Researcher: The target is a STAS domain-containing protein: MTVKFEKEPHARHTMIRVSGRLRSKHLDELKVQLAEAQPRIVLDLNGVTLVDIEIVRFLNDCEDAGVELLNCRPYIREWMIRENEREE

The starting design is a 66-residue minibinder: SAANITAAELLAFVDSLIEGQTRFQRLVNTNSGVSEEEEDREEERQAEAFALFGELVAELRRRAAQ

Where do they meet?

Modeller: The binder's first helix lies against target Tyr75, Trp79 and Arg82, all helical. Its second covers target Pro74 and Tyr75 and the target's loop residues Arg21, Arg23 and Leu50. The structures are computed, not measured, so every binding effect is a prediction too.

Researcher: I'm worried aspartate in place of binder Gly54, which grazes target Pro74, might wreck binding. Should I be?

Modeller: No, predicted binding improves greatly, and this mutant becomes the reference, the design we build on and compare against. The aspartate packs against target Arg73 and Pro74, forms a salt bridge with that arginine and hydrogen-bonds to the target's Tyr75 backbone. It probably anchors the second helix where glycine offers no side chain.

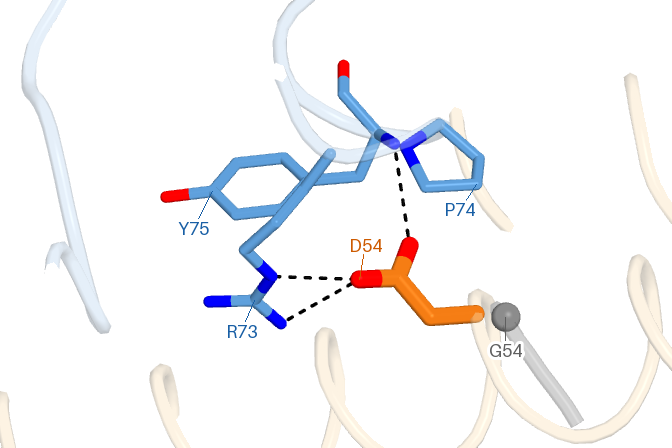
Aspartate in place of Gly54 near target Arg73, Pro74 and Tyr75, with the old residue gray, the new orange and the target blue. Throughout, dashed lines are the polar contacts of just the one model drawn; a bond that most other predictions lack is treated as absent in the text.

Researcher: With arginine in place of binder Asn29, which has no stable contact, should we expect improvement?

Modeller: No, expect no meaningful change, so the reference stands. Arginine pairs with target Glu54, but water may compete with that salt bridge.

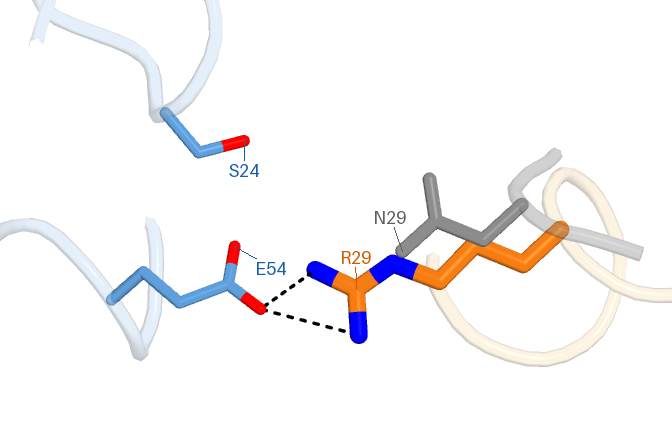
Arginine in place of Asn29, with target Ser24 and Glu54.

Researcher: Characterise tryptophan in place of binder Glu43 plus tyrosine in place of Ala47. The glutamate lies against target Arg21, Arg23 and Leu50; the alanine brushes target Thr49, Leu50 and Arg73.

Modeller: Very unfavourable: predicted binding suffers badly. Tryptophan keeps those neighbours but loses a salt bridge to target Arg23, while tyrosine meets target Thr49. Lost charge or added bulk could be responsible.

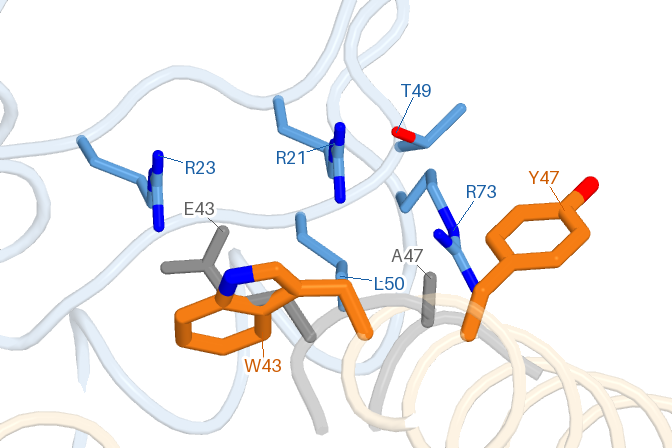
Tryptophan and tyrosine in place of Glu43 and Ala47, with target Arg21, Arg23, Thr49 and Leu50.

Researcher: Binder Gln21 hydrogen-bonds to the target's Val51 backbone and touches target Trp79. Does leucine in its place retain, exceed or fall short of the reference's binding?

Modeller: It is predicted to fall short. Leucine rests against target Leu50 and Trp79, but hydrophobic packing apparently cannot replace the polar amide.

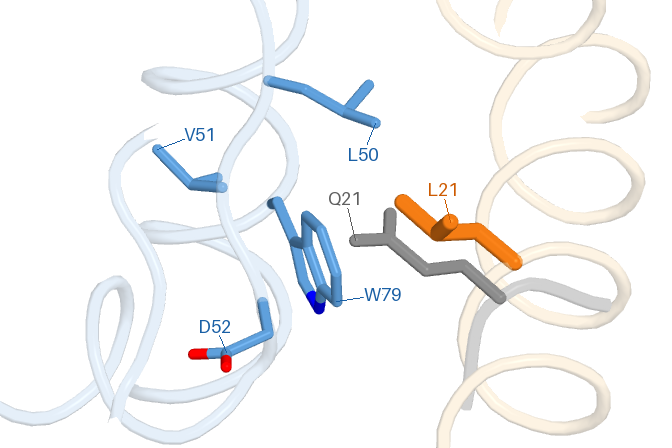
Leucine in place of Gln21, with target Leu50, Val51, Asp52 and Trp79.

Researcher: Should I worry about isoleucine in place of binder Val14 with asparagine in place of Phe50? The valine skims target Tyr75 and Glu78; the phenylalanine sits against target Leu50 and Tyr75.

Modeller: Yes, binding is predicted to worsen sharply. The binder shifts, isoleucine finds no steady partner, and asparagine meets target Arg73 instead. Losing the aromatic ring is a plausible cause, though the pair leaves that unresolved.

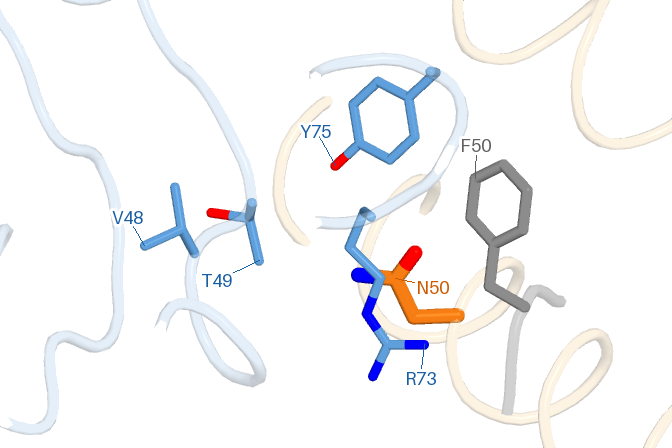
Asparagine in place of Phe50, with the old binder overlaid on the new pose, near target Thr49, Arg73 and Tyr75.

Researcher: Should we expect gains from serine in place of binder Asp15 and tyrosine in place of Arg61? The originals lightly touch target Arg82 and Pro74, respectively.

Modeller: No, expect much the same binding. Serine hydrogen-bonds to target Arg82 and tyrosine makes no lasting contact, so little seems gained or lost. Neither is kept.

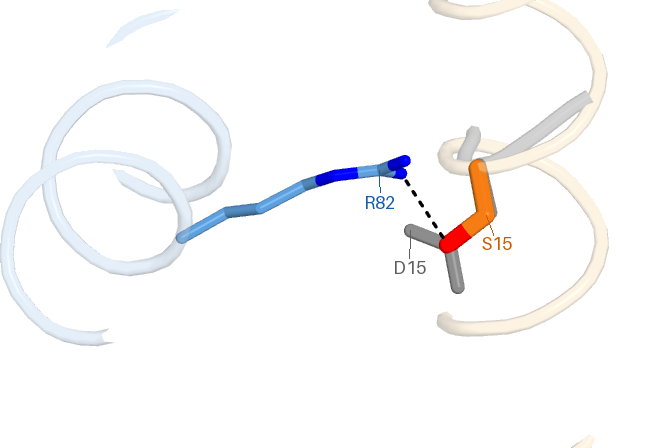
Serine in place of Asp15, with target Arg82.

Researcher: Characterise isoleucine in place of binder Glu19, which forms a salt bridge with target Arg82.

Modeller: Neutral: predicted binding is essentially unaltered, and the reference stays. Isoleucine has no regular partner, suggesting that this bridge is dispensable.

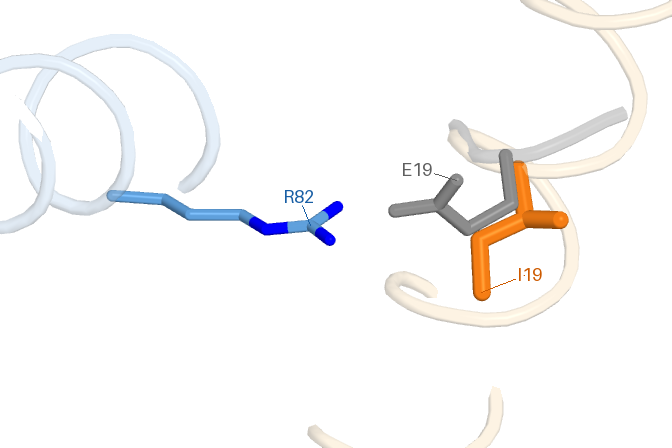
Isoleucine in place of Glu19, with target Arg82.

Researcher: Determine how leucine in place of binder Val57, which rests on target Pro74, compares with the reference.

Modeller: It exceeds it in predicted binding and becomes the new reference. Leucine only grazes the proline. Binder Asp54 gains packing against target Tyr75, and binder Gln21 trades its backbone hydrogen bond for contact with target Asp52, while some first-helix packing disappears. These contacts don't clearly explain the gain.

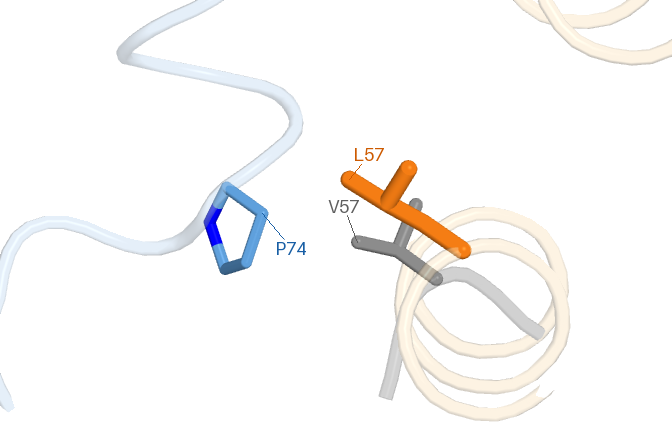
Leucine in place of Val57, with target Pro74.

Researcher: Might arginine in place of binder Asp15 plus phenylalanine in place of Asp40 wreck binding? In this reference they form salt bridges with target Arg82 and Arg21, respectively, the latter with a backbone hydrogen bond too.

Modeller: Yes, binding should worsen greatly. The new arginine hardly reaches target Arg82, and phenylalanine merely leans on target Arg21. Removing two acids facing arginines probably hurts, but their shares are unknown.

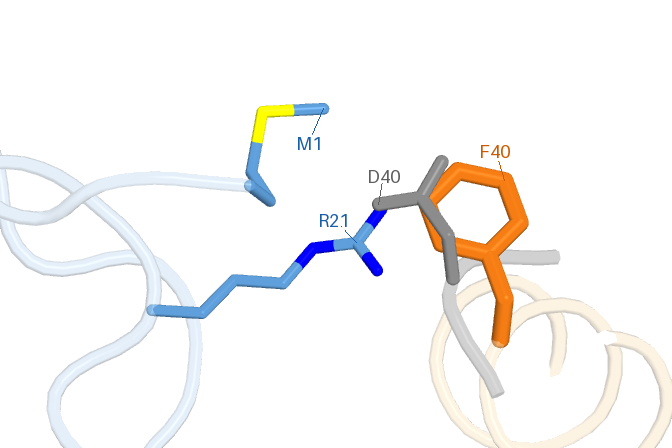
Phenylalanine in place of Asp40, with target Met1 and Arg21.

Researcher: Would lysine in place of binder Val14 and threonine in place of Ala47 improve things? The valine brushes target Tyr75, Glu78 and Arg82; the alanine now sits against target Thr49.

Modeller: No, expect a steep decline. Lysine only skims target Glu78, threonine touches the target's loops loosely, and binder Asp40 loses its bonds to target Arg21. Either position may dislike a larger, more polar residue.

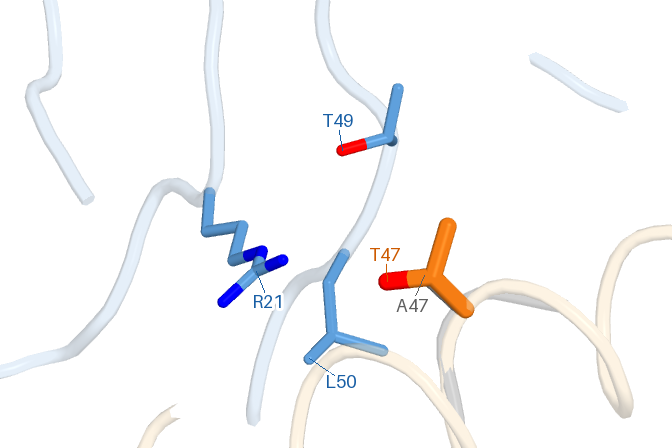
Threonine in place of Ala47, with target Arg21, Thr49 and Leu50.

Researcher: Characterise leucine in place of binder Phe50, the ring against target Leu50 and Tyr75.

Modeller: Strongly unfavourable for predicted binding. No reliable pose emerges, so I can't describe new contacts. Hydrophobicity alone seems insufficient; this patch probably needs the broad, flat ring.

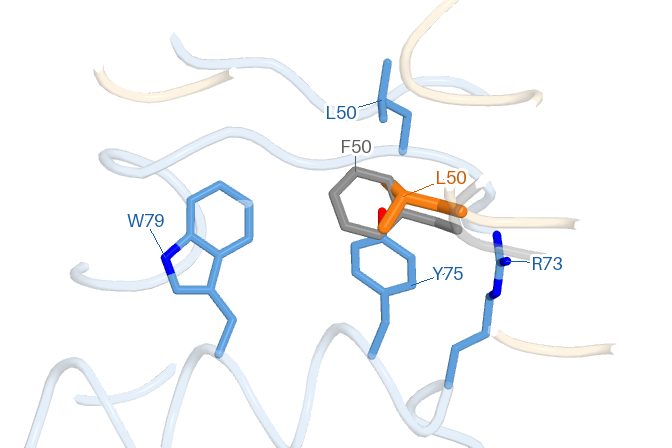
Leucine in place of Phe50, with target Leu50, Arg73, Tyr75 and Trp79.

Researcher: Does glutamate in place of binder Ile18, which lies on target Trp79, match, exceed or fall short of the reference?

Modeller: Its modelled binding falls short. Glutamate still touches target Trp79, hydrogen-bonds to it and pairs with target Arg86, but sits near target Glu83. Repulsion and the cost of pulling a charge from water may outweigh the new bonds.

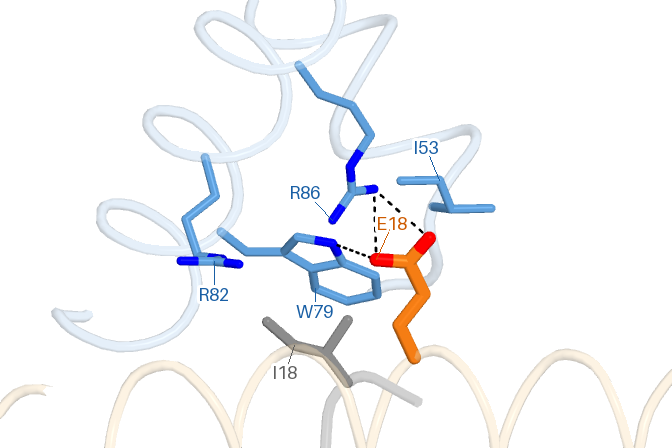
Glutamate in place of Ile18, with target Ile53, Trp79, Arg82 and Arg86.

Researcher: Should I worry about alanine in place of binder Ser16, which lacks a steady contact, plus glutamate in place of Asp40, the partner of target Arg21?

Modeller: Yes, predicted binding is far worse. Alanine also stays clear of the target, while glutamate keeps the backbone hydrogen bond but loses the salt bridge. Aspartate's shorter reach may matter, although this mutant doesn't isolate it.

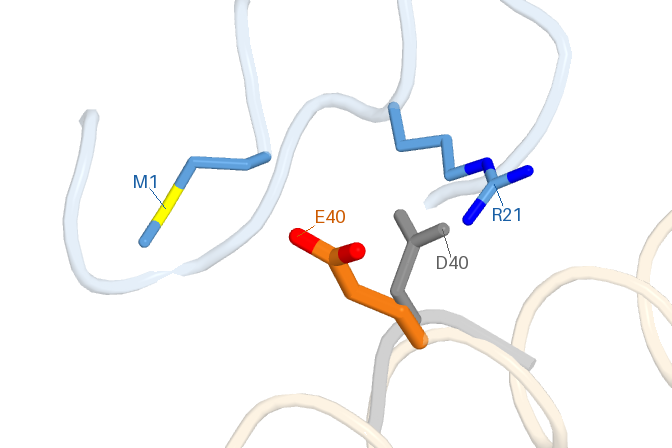
Glutamate in place of Asp40, with target Met1 and Arg21.

Researcher: If we put serine in place of binder Val14, with its faint contacts to target Tyr75, Glu78 and Arg82, should binding improve?

Modeller: No, expect a large decline. Serine holds no stable contact. Losing such light contacts hardly explains the drop; perhaps a nonpolar residue here supports the binder's own helices.

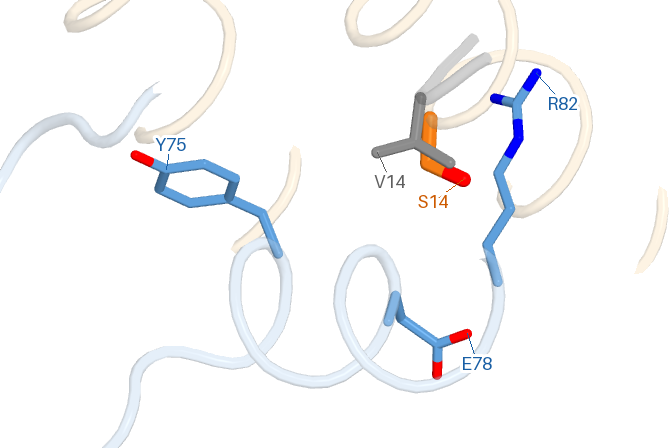
Serine in place of Val14, with target Tyr75, Glu78 and Arg82.

Researcher: Characterise isoleucine in place of binder Gln21, currently against target Asp52 and Trp79.

Modeller: Unfavourable: computed binding suffers greatly. Isoleucine contacts target Leu50 and Trp79 but leaves target Asp52, suggesting that this loop prefers a polar partner.

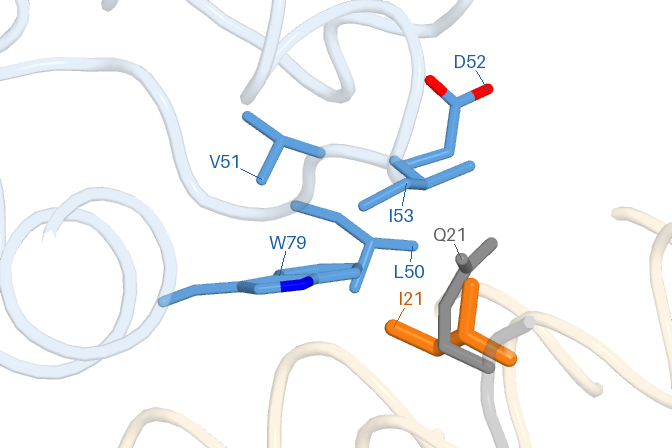
Isoleucine in place of Gln21, with target Leu50, Asp52 and Trp79.

Researcher: And does leucine in place of that same Gln21 retain, exceed or fall short of the current reference's binding?

Modeller: It is predicted to fall far short. It too swaps target Asp52 for target Leu50. Since both shapes fare poorly, lost polarity is the likelier cause.

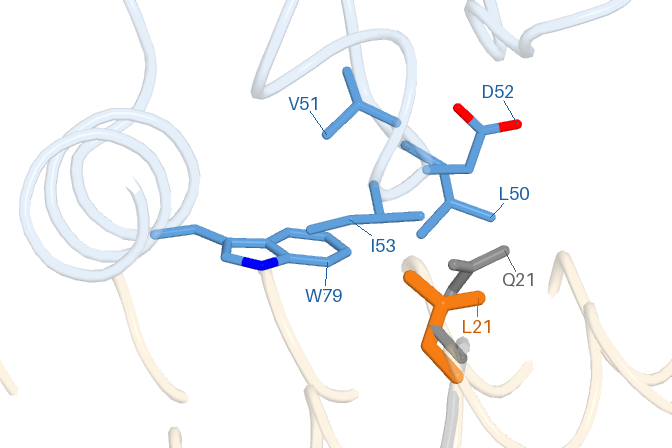
Leucine in place of Gln21, with target Leu50, Asp52, Ile53 and Trp79.

Researcher: I'm worried about leucine in place of binder Val14 with glutamate in place of Asp15. The valine grazes the target helix, and the aspartate pairs with target Arg82. Should I be?

Modeller: No, they should enhance binding, and both are kept. Leucine packs against target Glu78, while glutamate bridges target Arg82 and Arg86. Binder Gln21 regains its hydrogen bond to target Val51, though it leaves target Trp79. Longer reach with the same chemistry may help, but neither substitution can be credited alone.

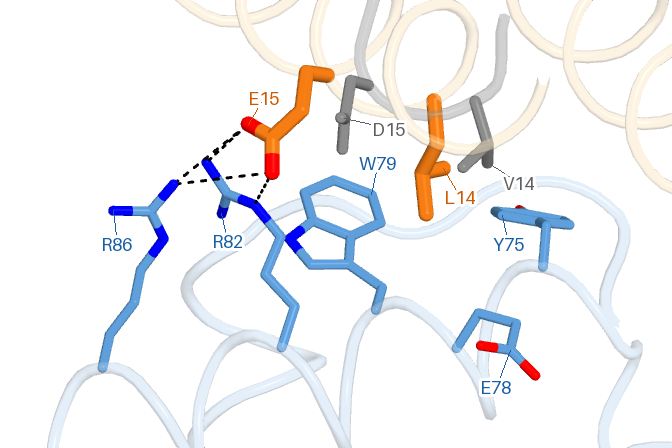
Leucine and glutamate in place of Val14 and Asp15, with target Glu78, Arg82 and Arg86.

Researcher: Which design comes out best overall?

Modeller: That one, predicted to bind far better than the start: SAANITAAELLAFLESLIEGQTRFQRLVNTNSGVSEEEEDREEERQAEAFALFDELLAELRRRAAQ

It carries Leu14, Glu15, Asp54 and Leu57, and its interface is modelled with confidence.

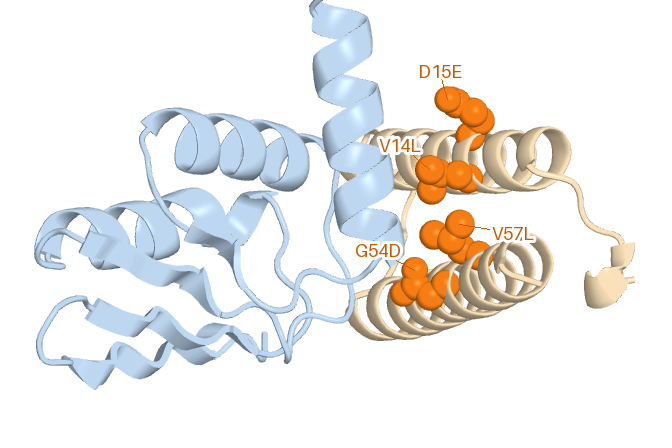
The final complex, with the target pale blue, the binder pale orange and side chains that differ from the start as orange spheres.

Researcher: So what does this target want from a binder?

Modeller: The predictions favour a hydrophobic centre: aromatic binder Phe50 against target Leu50, Tyr75 and Trp79, and nonpolar binder Ile18 on that tryptophan. They also favour polar side chains that can bond to the target's backbone, with binder Asp54 at target Tyr75 and binder Gln21 at target Val51.

Around these, acids suit the target's arginines: binder Asp40 and Glu43 in the region of target Arg21 and Arg23, and binder Glu15 at target Arg82 and Arg86, though that evidence comes from paired substitutions. Leucine is favoured at binder position 57 and, alongside Glu15, at 14.

In the binder, the predictions argue against losing the ring at 50, making 21 hydrophobic, putting an acid at 18 or making 14 polar, and more tentatively against enlarging 40, 43 or 47. An extra salt bridge alone is no assurance of better predicted binding.